Substitutions in a minibinder against a DinB-like protein

The target is a DinB-like domain-containing protein from the Bacteroidota/Chlorobiota group.

Target sequence: MPSPDIASPQIERYLQGFRDIKSNAEALVHGTDDEILNTPPAPDAWSAIQCFDHLNTAGWLLLARMERSINDAEENGPYGEGPFEYGFVSRMMIRLMQPSSRLSIPAPASYAPDAHNTLEPHAVTTEFLQLQDDLIHCCERSTGLDLRNVRVASPAVPIVSISLGAWYEATIAHEERHLAQARNAVRAAIDV

Starting binder sequence: MTERERVLDFLEYLLDEHEEYGDDEDSDFYNFVESFYNSVESGSKSYPNKYSKYYDFLYMVFN

Predicted complex (target, then binder):
Amino acid sequence: MPSPDIASPQIERYLQGFRDIKSNAEALVHGTDDEILNTPPAPDAWSAIQCFDHLNTAGWLLLARMERSINDAEENGPYGEGPFEYGFVSRMMIRLMQPSSRLSIPAPASYAPDAHNTLEPHAVTTEFLQLQDDLIHCCERSTGLDLRNVRVASPAVPIVSISLGAWYEATIAHEERHLAQARNAVRAAIDV
Amino acid sequence: MTERERVLDFLEYLLDEHEEYGDDEDSDFYNFVESFYNSVESGSKSYPNKYSKYYDFLYMVFN
């Protein structure tokens, strides 16, 4: 009975999440000089631009996997109507991506990004905004798909395969975490 | 607290969550987590080995 051209409440929530992230990133960048955006707040900490560069790298890899799964599911299903409830591992991954200090465990020190002086703030930011548009498009294409049972394996760790819908939630949380980090980096760089 | 200790704490958190809230369908993932925990705890290999699936998992979660 439901029309596949009307997004579910869950998809609407995900769309709003990505739109808010895009808007907040634009506001941060427009309010801040490129030099500040690209200044690490400490020698072992990321600049705001390094945060966006990291999100671009992770996001394009995931998006490629999502697109393949969506292309297949549009043709072969599974189809379904929400609301969808995700399995425990999906929910745990979403939780781990949250910007929560109680659950935040430091990344291994051996995996640092490229030096900030190799990044061009305008190019990185433009790429990030395009990534959000592409994630929004994927999310719109997901209308009518079974967000729980269409599954996408992690690009980095394929044994971790969670629901398509859970990837939208985890990505929003992950981007919010690094956007907060970027905002803090800007604040610290101004105060120097 | 060392990086090794922080990773053990994280893996222990995941194992505890599975014990309390996990489903029958979680087994492959949590077998991987348990194997990772045991590898770090034993100290038998360099930790984390950047060429191992364990390192890839940490990267995925924390970056």

All structures and outcomes here are computed predictions, not laboratory measurements.

How does Y30→L + F62→W alter the interaction, when binder Y30 has no steady target contact and F62, in helix 3, rests on target I105 and A107? The predicted interaction is enhanced, and this candidate becomes the parent sequence. W62 lies against target L103 and I105, while L30 finds no partner. Binder M60 gains target M93, and binder Y21 loses target F88. The larger ring may suit this hydrophobic loop, but neither substitution is tested alone.

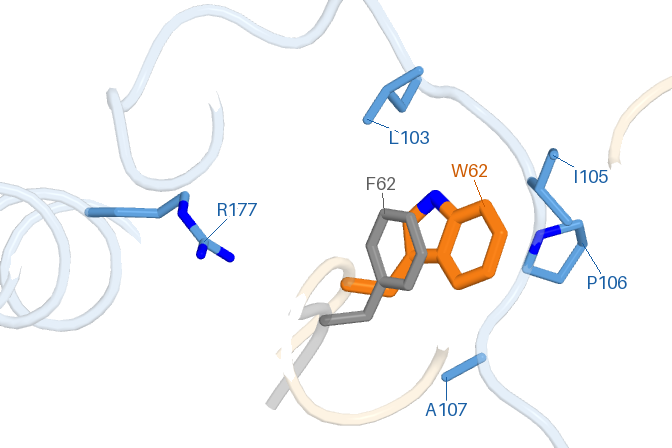
F62→W beside target L103, I105 and A107, with the old side chain gray, the new one orange and target residues blue. In every panel, a dashed line is a polar contact in that particular model; the text goes by what most predictions agree on, which may be fewer bonds.

Is Y13→H + Y55→N + D56→Q better, worse or the same? Binder Y13 touches target M92 and hydrogen-bonds to R95; binder Y55 meets target P108 and Y111 and hydrogen-bonds to S110; binder D56 grazes target Y111, A156 and V157. Predicted binding is worse, so the parent sequence stays. H13 has no steady contact, and N55 and Q56 only brush the target. Losing the tyrosines' packing and hydrogen bonds is the likely cost.

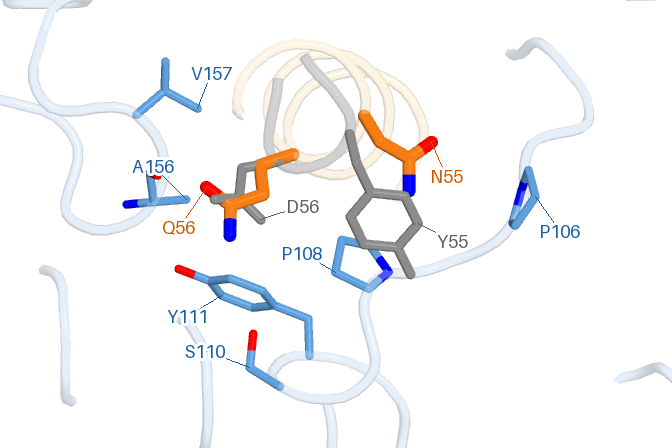
Y55→N + D56→Q near target P108, S110, Y111 and V157.

Does D23→E + N63→Y strengthen or weaken the complex? Binder loop residue D23 skims target G87 and F88, while the terminal N63 rests on target W46 and hydrogen-bonds through its backbone to target H54, H174 and H178. The pair weakens the modelled complex and is dropped. E23 bonds to the backbone of target F88, and Y63 adds packing against target A107, Y111 and A112. Binder F57 loses target V160, but the contacts do not clearly explain the decline.

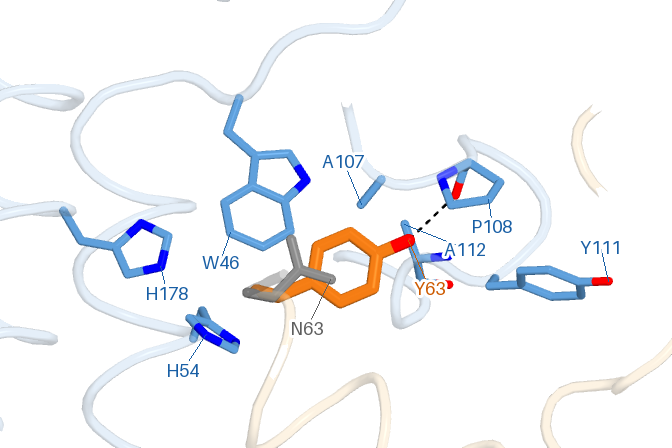
N63→Y among target W46, H54, A107 and Y111.

What does E34→S + K53→S + W62→F do to the interaction, when only W62 steadily touches the target, at L103 and I105? The computed interaction is enhanced, and all three are carried forward. F62 keeps those partners, S53 grazes target V157, and the backbones of binder V61 and F62 bond to target R177. Tryptophan thus seems unnecessary at 62, though the gain could come from the serines.

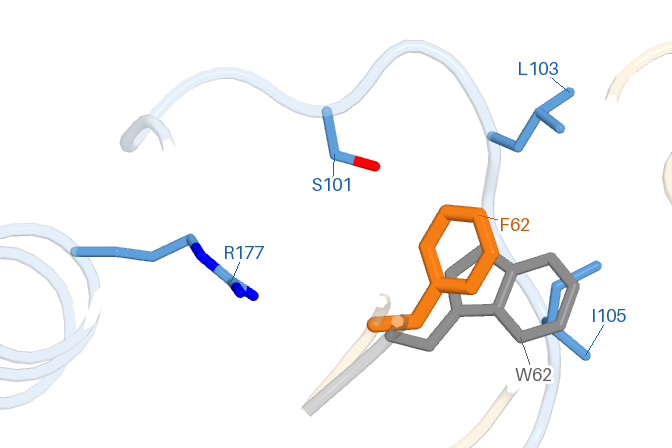
W62→F beside target L103, I105 and R177.

Is R6→K + P48→E better or worse, given that R6 in helix 1 brushes target L103 and I105 and loop residue P48 has no steady contact? Predicted binding is better, making this the parent sequence. K6 settles against target P106, while E48 stays unengaged. Lysine may fit this target loop more neatly, or E48 may help indirectly.

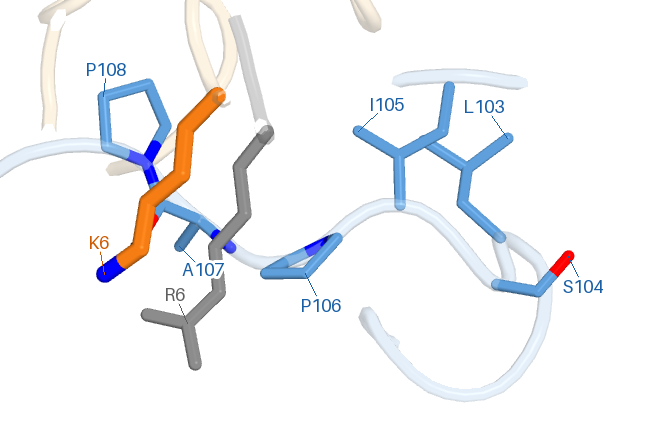
R6→K near target L103, I105 and P106.

Does E17→Y + Y59→F + N63→S strengthen or weaken the complex? Binder E17 lies on target F88 and M92 and forms a salt bridge with R95; binder Y59 touches target H54 and Y111; binder N63 engages target W46 and the histidines. The modelled complex is greatly weakened, and the candidate is discarded. The binder cannot be placed reliably, so the new contacts are unknown. Removing the charge that pairs with target R95 may contribute.

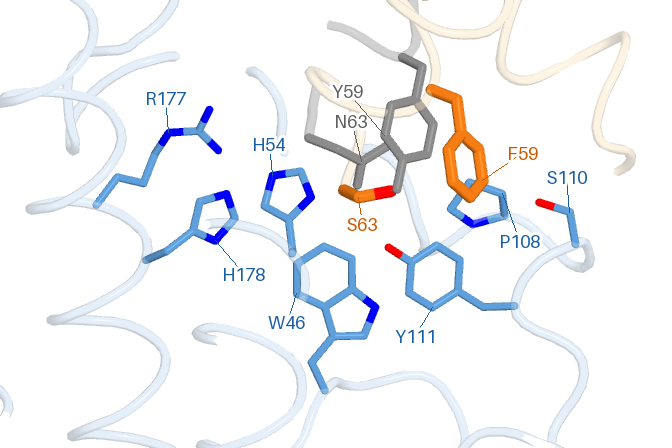
Y59→F + N63→S near target W46, H54 and Y111.

How does K6→E + H18→F + D56→T alter the interaction, when K6 meets target P106, H18 meets target F88, and D56 grazes target A156 and V157? The predicted interaction is sharply diminished, and the parent sequence stands. E6 shifts to target L103, F18 adds target V89, and T56 sits closer to the same partners. However, binder Y13 and E17 lose target M92, and binder D26 loses target F88, suggesting that helix 1 and its surroundings sit less well.

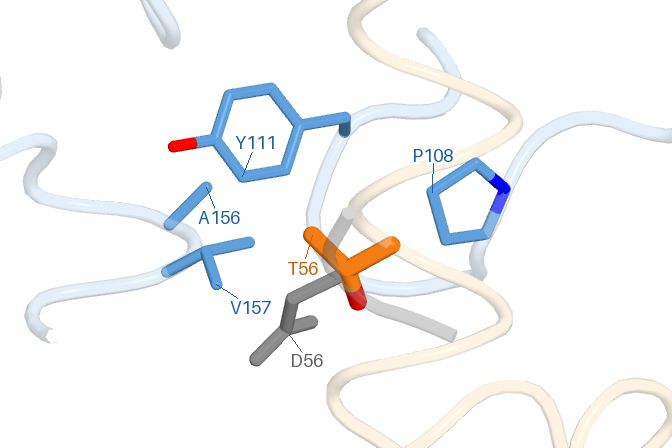
D56→T beside target A156 and V157.

Is E17→G + E25→R better, worse or the same? Binder E17 pairs with target R95 and touches F88 and M92, while binder loop residue E25 forms salt bridges with target R148 and R151. Predicted binding is far worse, and neither is kept. G17 merely grazes target F88, and R25, despite a hydrogen bond to target N149, brings positive charge beside R148 and R151. Lost salt bridges and repulsion are likely causes, and glycine may also loosen helix 1.

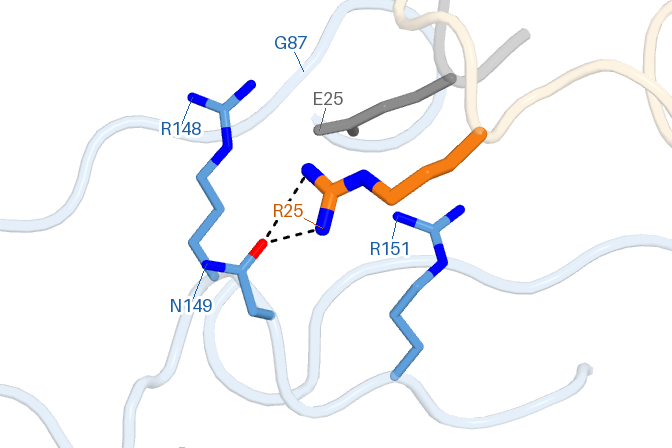
E25→R near target R148, N149 and R151.

Does E3→D + F32→M + L58→M strengthen or weaken the complex? Binder E3 rests on target P108 and A109, bonding to the latter's backbone; binder F32 in helix 2 covers target V157 and I159; binder L58 skims target P108 and Y111. The set greatly weakens the computed complex and is dropped. No dependable binding position emerges. Aspartate may be too short for the hydrogen bond, and methionine lacks the ring's broad face.

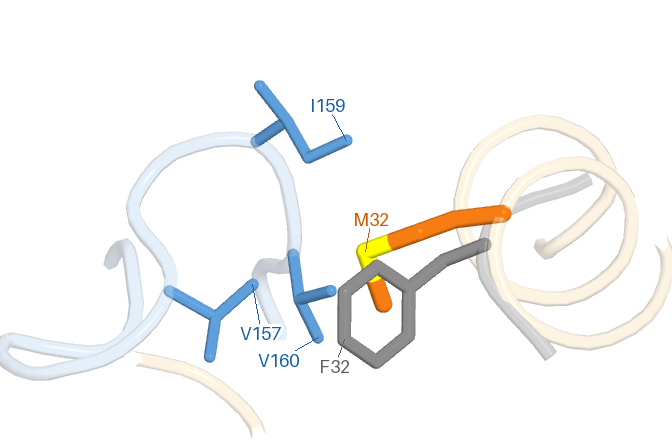
F32→M beside target V157, I159 and V160.

What does K6→R + K50→E do to the interaction, when K6 touches target P106 and loop residue K50 has no steady partner? The predicted interaction is greatly diminished, so both lysines stay. R6 still meets target P106 and E50 remains unengaged, leaving the loss unexplained by contacts.

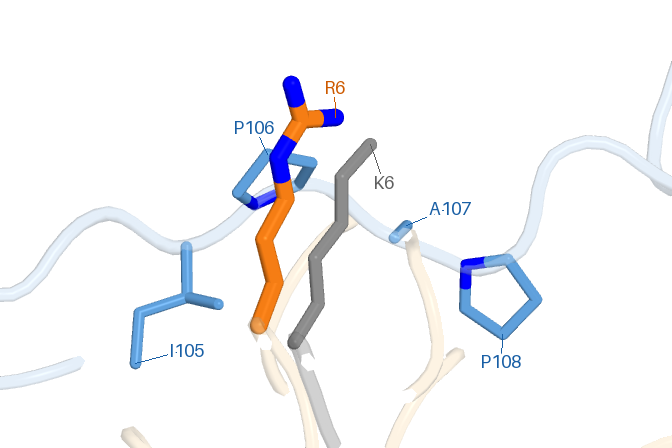
K6→R beside target I105 and P106.

Is E3→L + F62→Y better or worse, given that E3 holds target P108 and A109 and F62 now lies on target A107 and P108? Modelled binding is far worse, and the parent sequence is retained. L3 moves to target P106, while Y62 meets target S101, L103 and I105 and bonds through its backbone to target R177. Leucine's side chain cannot hydrogen-bond to target A109, which may matter, as may the ring's relocation.

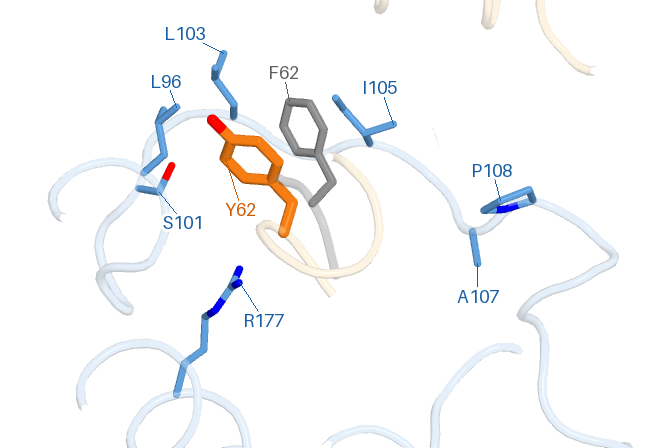
F62→Y among target S101, L103, I105 and R177.

Does Y59→F + N63→Y strengthen or weaken the complex, when Y59 touches target H54 and Y111 and N63 engages target W46 and the histidines? It greatly weakens the predicted complex and is set aside. The binder's placement is uncertain. Losing the hydroxyl at 59 or enlarging the terminal residue may disturb the fit around target H54.

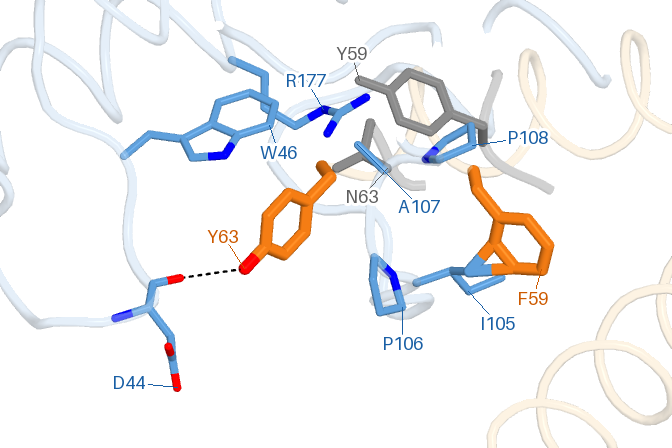
Y59→F + N63→Y near target W46, P108 and R177.

How does Y59→F + F62→I alter the interaction, with Y59 against target H54 and Y111 and F62 against target A107 and P108? The computed interaction is greatly diminished, and neither is adopted. No trustworthy arrangement is found. Branched isoleucine may be a poor stand-in for a flat ring, and Y59→F is again a suspect, though never tested alone.

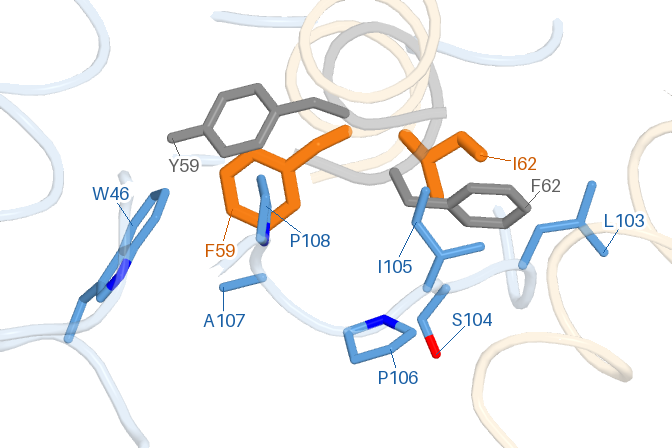
Y59→F + F62→I near target I105, A107 and P108.

Is D23→E + N63→Y better or worse on the present parent sequence, where D23 bonds to the backbone of target F88 and N63 engages target W46 and the histidines? Predicted binding is far worse, so the pair is again dropped. E23 keeps its bond and adds a salt bridge to target R91. Y63 touches target W46, P106 and A107 but loses the backbone bonds to target H54 and H174, and binder Y59 also loses H54. A bulky terminus may cost more than the salt bridge repays.

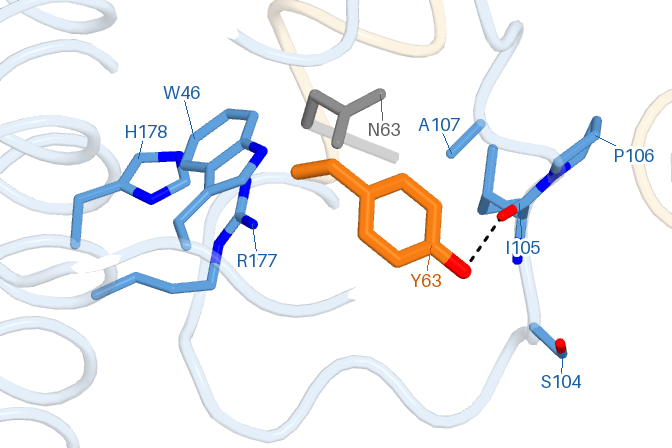
N63→Y near target W46, P106, A107 and H178.

Does D23→V + D56→V + Y59→H strengthen or weaken the complex, when D23 bonds to target F88, D56 skims target A156 and V157, and Y59 meets target H54 and Y111? It greatly weakens the modelled complex and is discarded. The new contacts cannot be trusted, but valine lacks aspartate's hydrogen-bonding group and histidine offers less packing surface than tyrosine, so either could contribute.

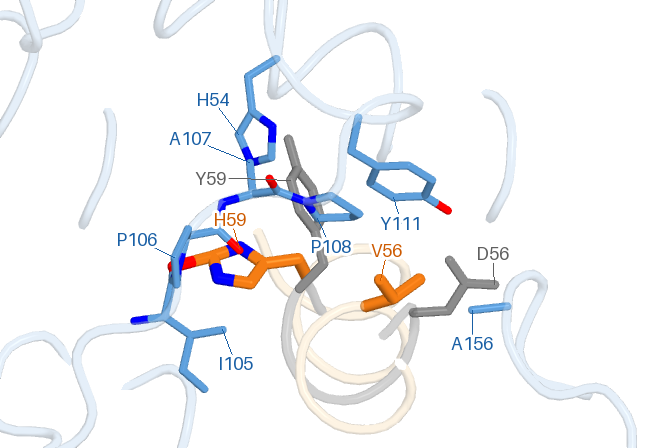
D56→V + Y59→H near target H54, Y111 and A156.

What does E3→K + L14→R + G22→N do to the interaction, with E3 on target P108 and A109, L14 on target M92, and loop residue G22 grazing target F88? The predicted interaction is sharply diminished, and the parent sequence stays. The binder has no reliable placement. Arginine would put a charge against a hydrophobic patch, and lysine cannot accept glutamate's hydrogen bond, both plausible costs.

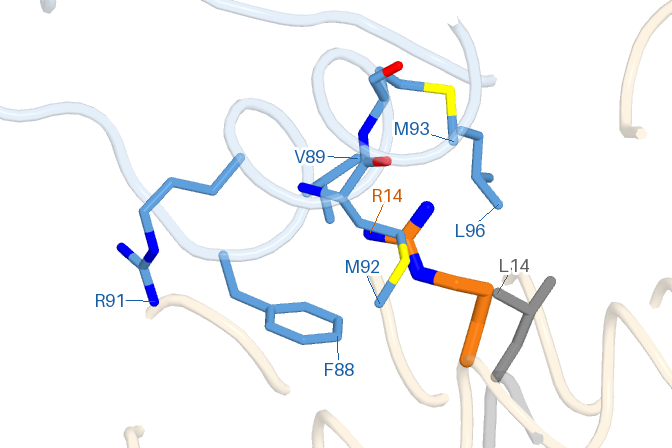
L14→R, with the candidate laid onto the parent sequence's pose, near target F88, M92 and L96.

Is E3→Y + F32→I better, worse or the same, when E3 holds target P108 and A109 and F32 covers target V157 and I159? Computed binding is far worse, and neither is kept. Where the binder sits is unclear. The loss may reflect a missing bond to target A109, poorer hydrophobic coverage by isoleucine, or both.

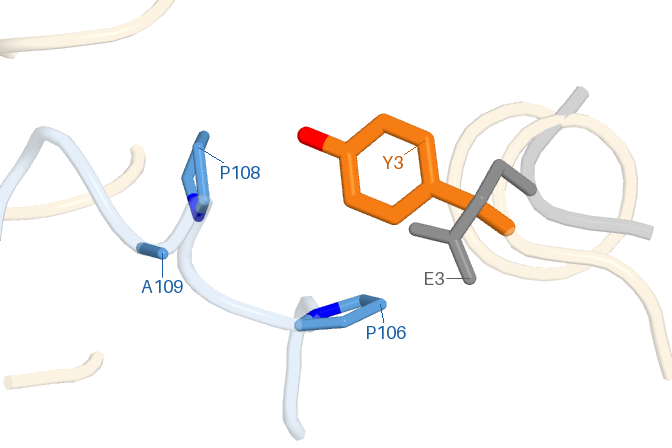
E3→Y beside target P106, P108 and A109.

Does M1→I + F29→T strengthen or weaken the complex, when M1 brushes target P106 and F29 in helix 2 lies against target V89 and V160? It greatly weakens the predicted complex and is dropped. No convincing arrangement results. Small, polar threonine probably cannot span the two valines, although its effect is not separated from that of M1→I.

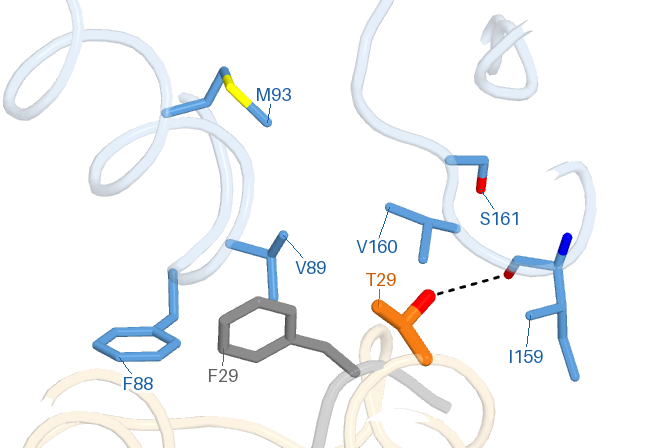
F29→T near target V89, M93 and V160.

The best design overall is the fifth candidate, predicted to bind far better than the start, with a confidently modelled interface. It carries R6→K + Y30→L + E34→S + P48→E + K53→S.

Final binder sequence: MTEREKVLDFLEYLLDEHEEYGDDEDSDFLNFVSSFYNSVESGSKSYENKYSSYYDFLYMVFN

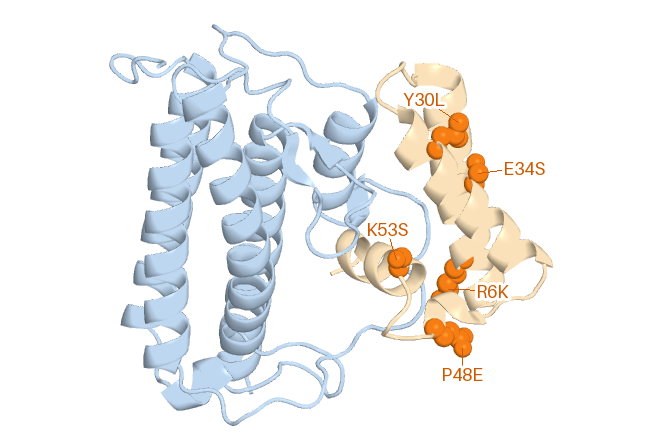
The whole final complex, with the target pale blue, the binder pale orange and side chains that differ from the start as orange spheres.

What does this target want from a binder? The predictions favor a broad hydrophobic and aromatic face. Binder F10, Y13 and L14 cover target M92, L96 and I105; binder F29, F32 and F57 cover target V89, V157, I159 and V160; and binder Y55, Y59 and F62 meet target H54, A107, P108 and Y111. Around that face they favor acidic side chains: E3 and D23 for the target backbone at A109 and F88, E17 for target R95, and E25 for target R148 and R151. They also favor lysine at binder position 6 and a terminal asparagine whose backbone reaches the target histidines. Positions with little target contact appear to matter too.

Because the substitutions come in groups, each preference is an inference. The predictions argue against positive charge facing the target's arginines or M92, replacing binder E3 or Y59, trading interface rings for smaller side chains, and adding bulk at the C terminus, even when it brings extra contacts.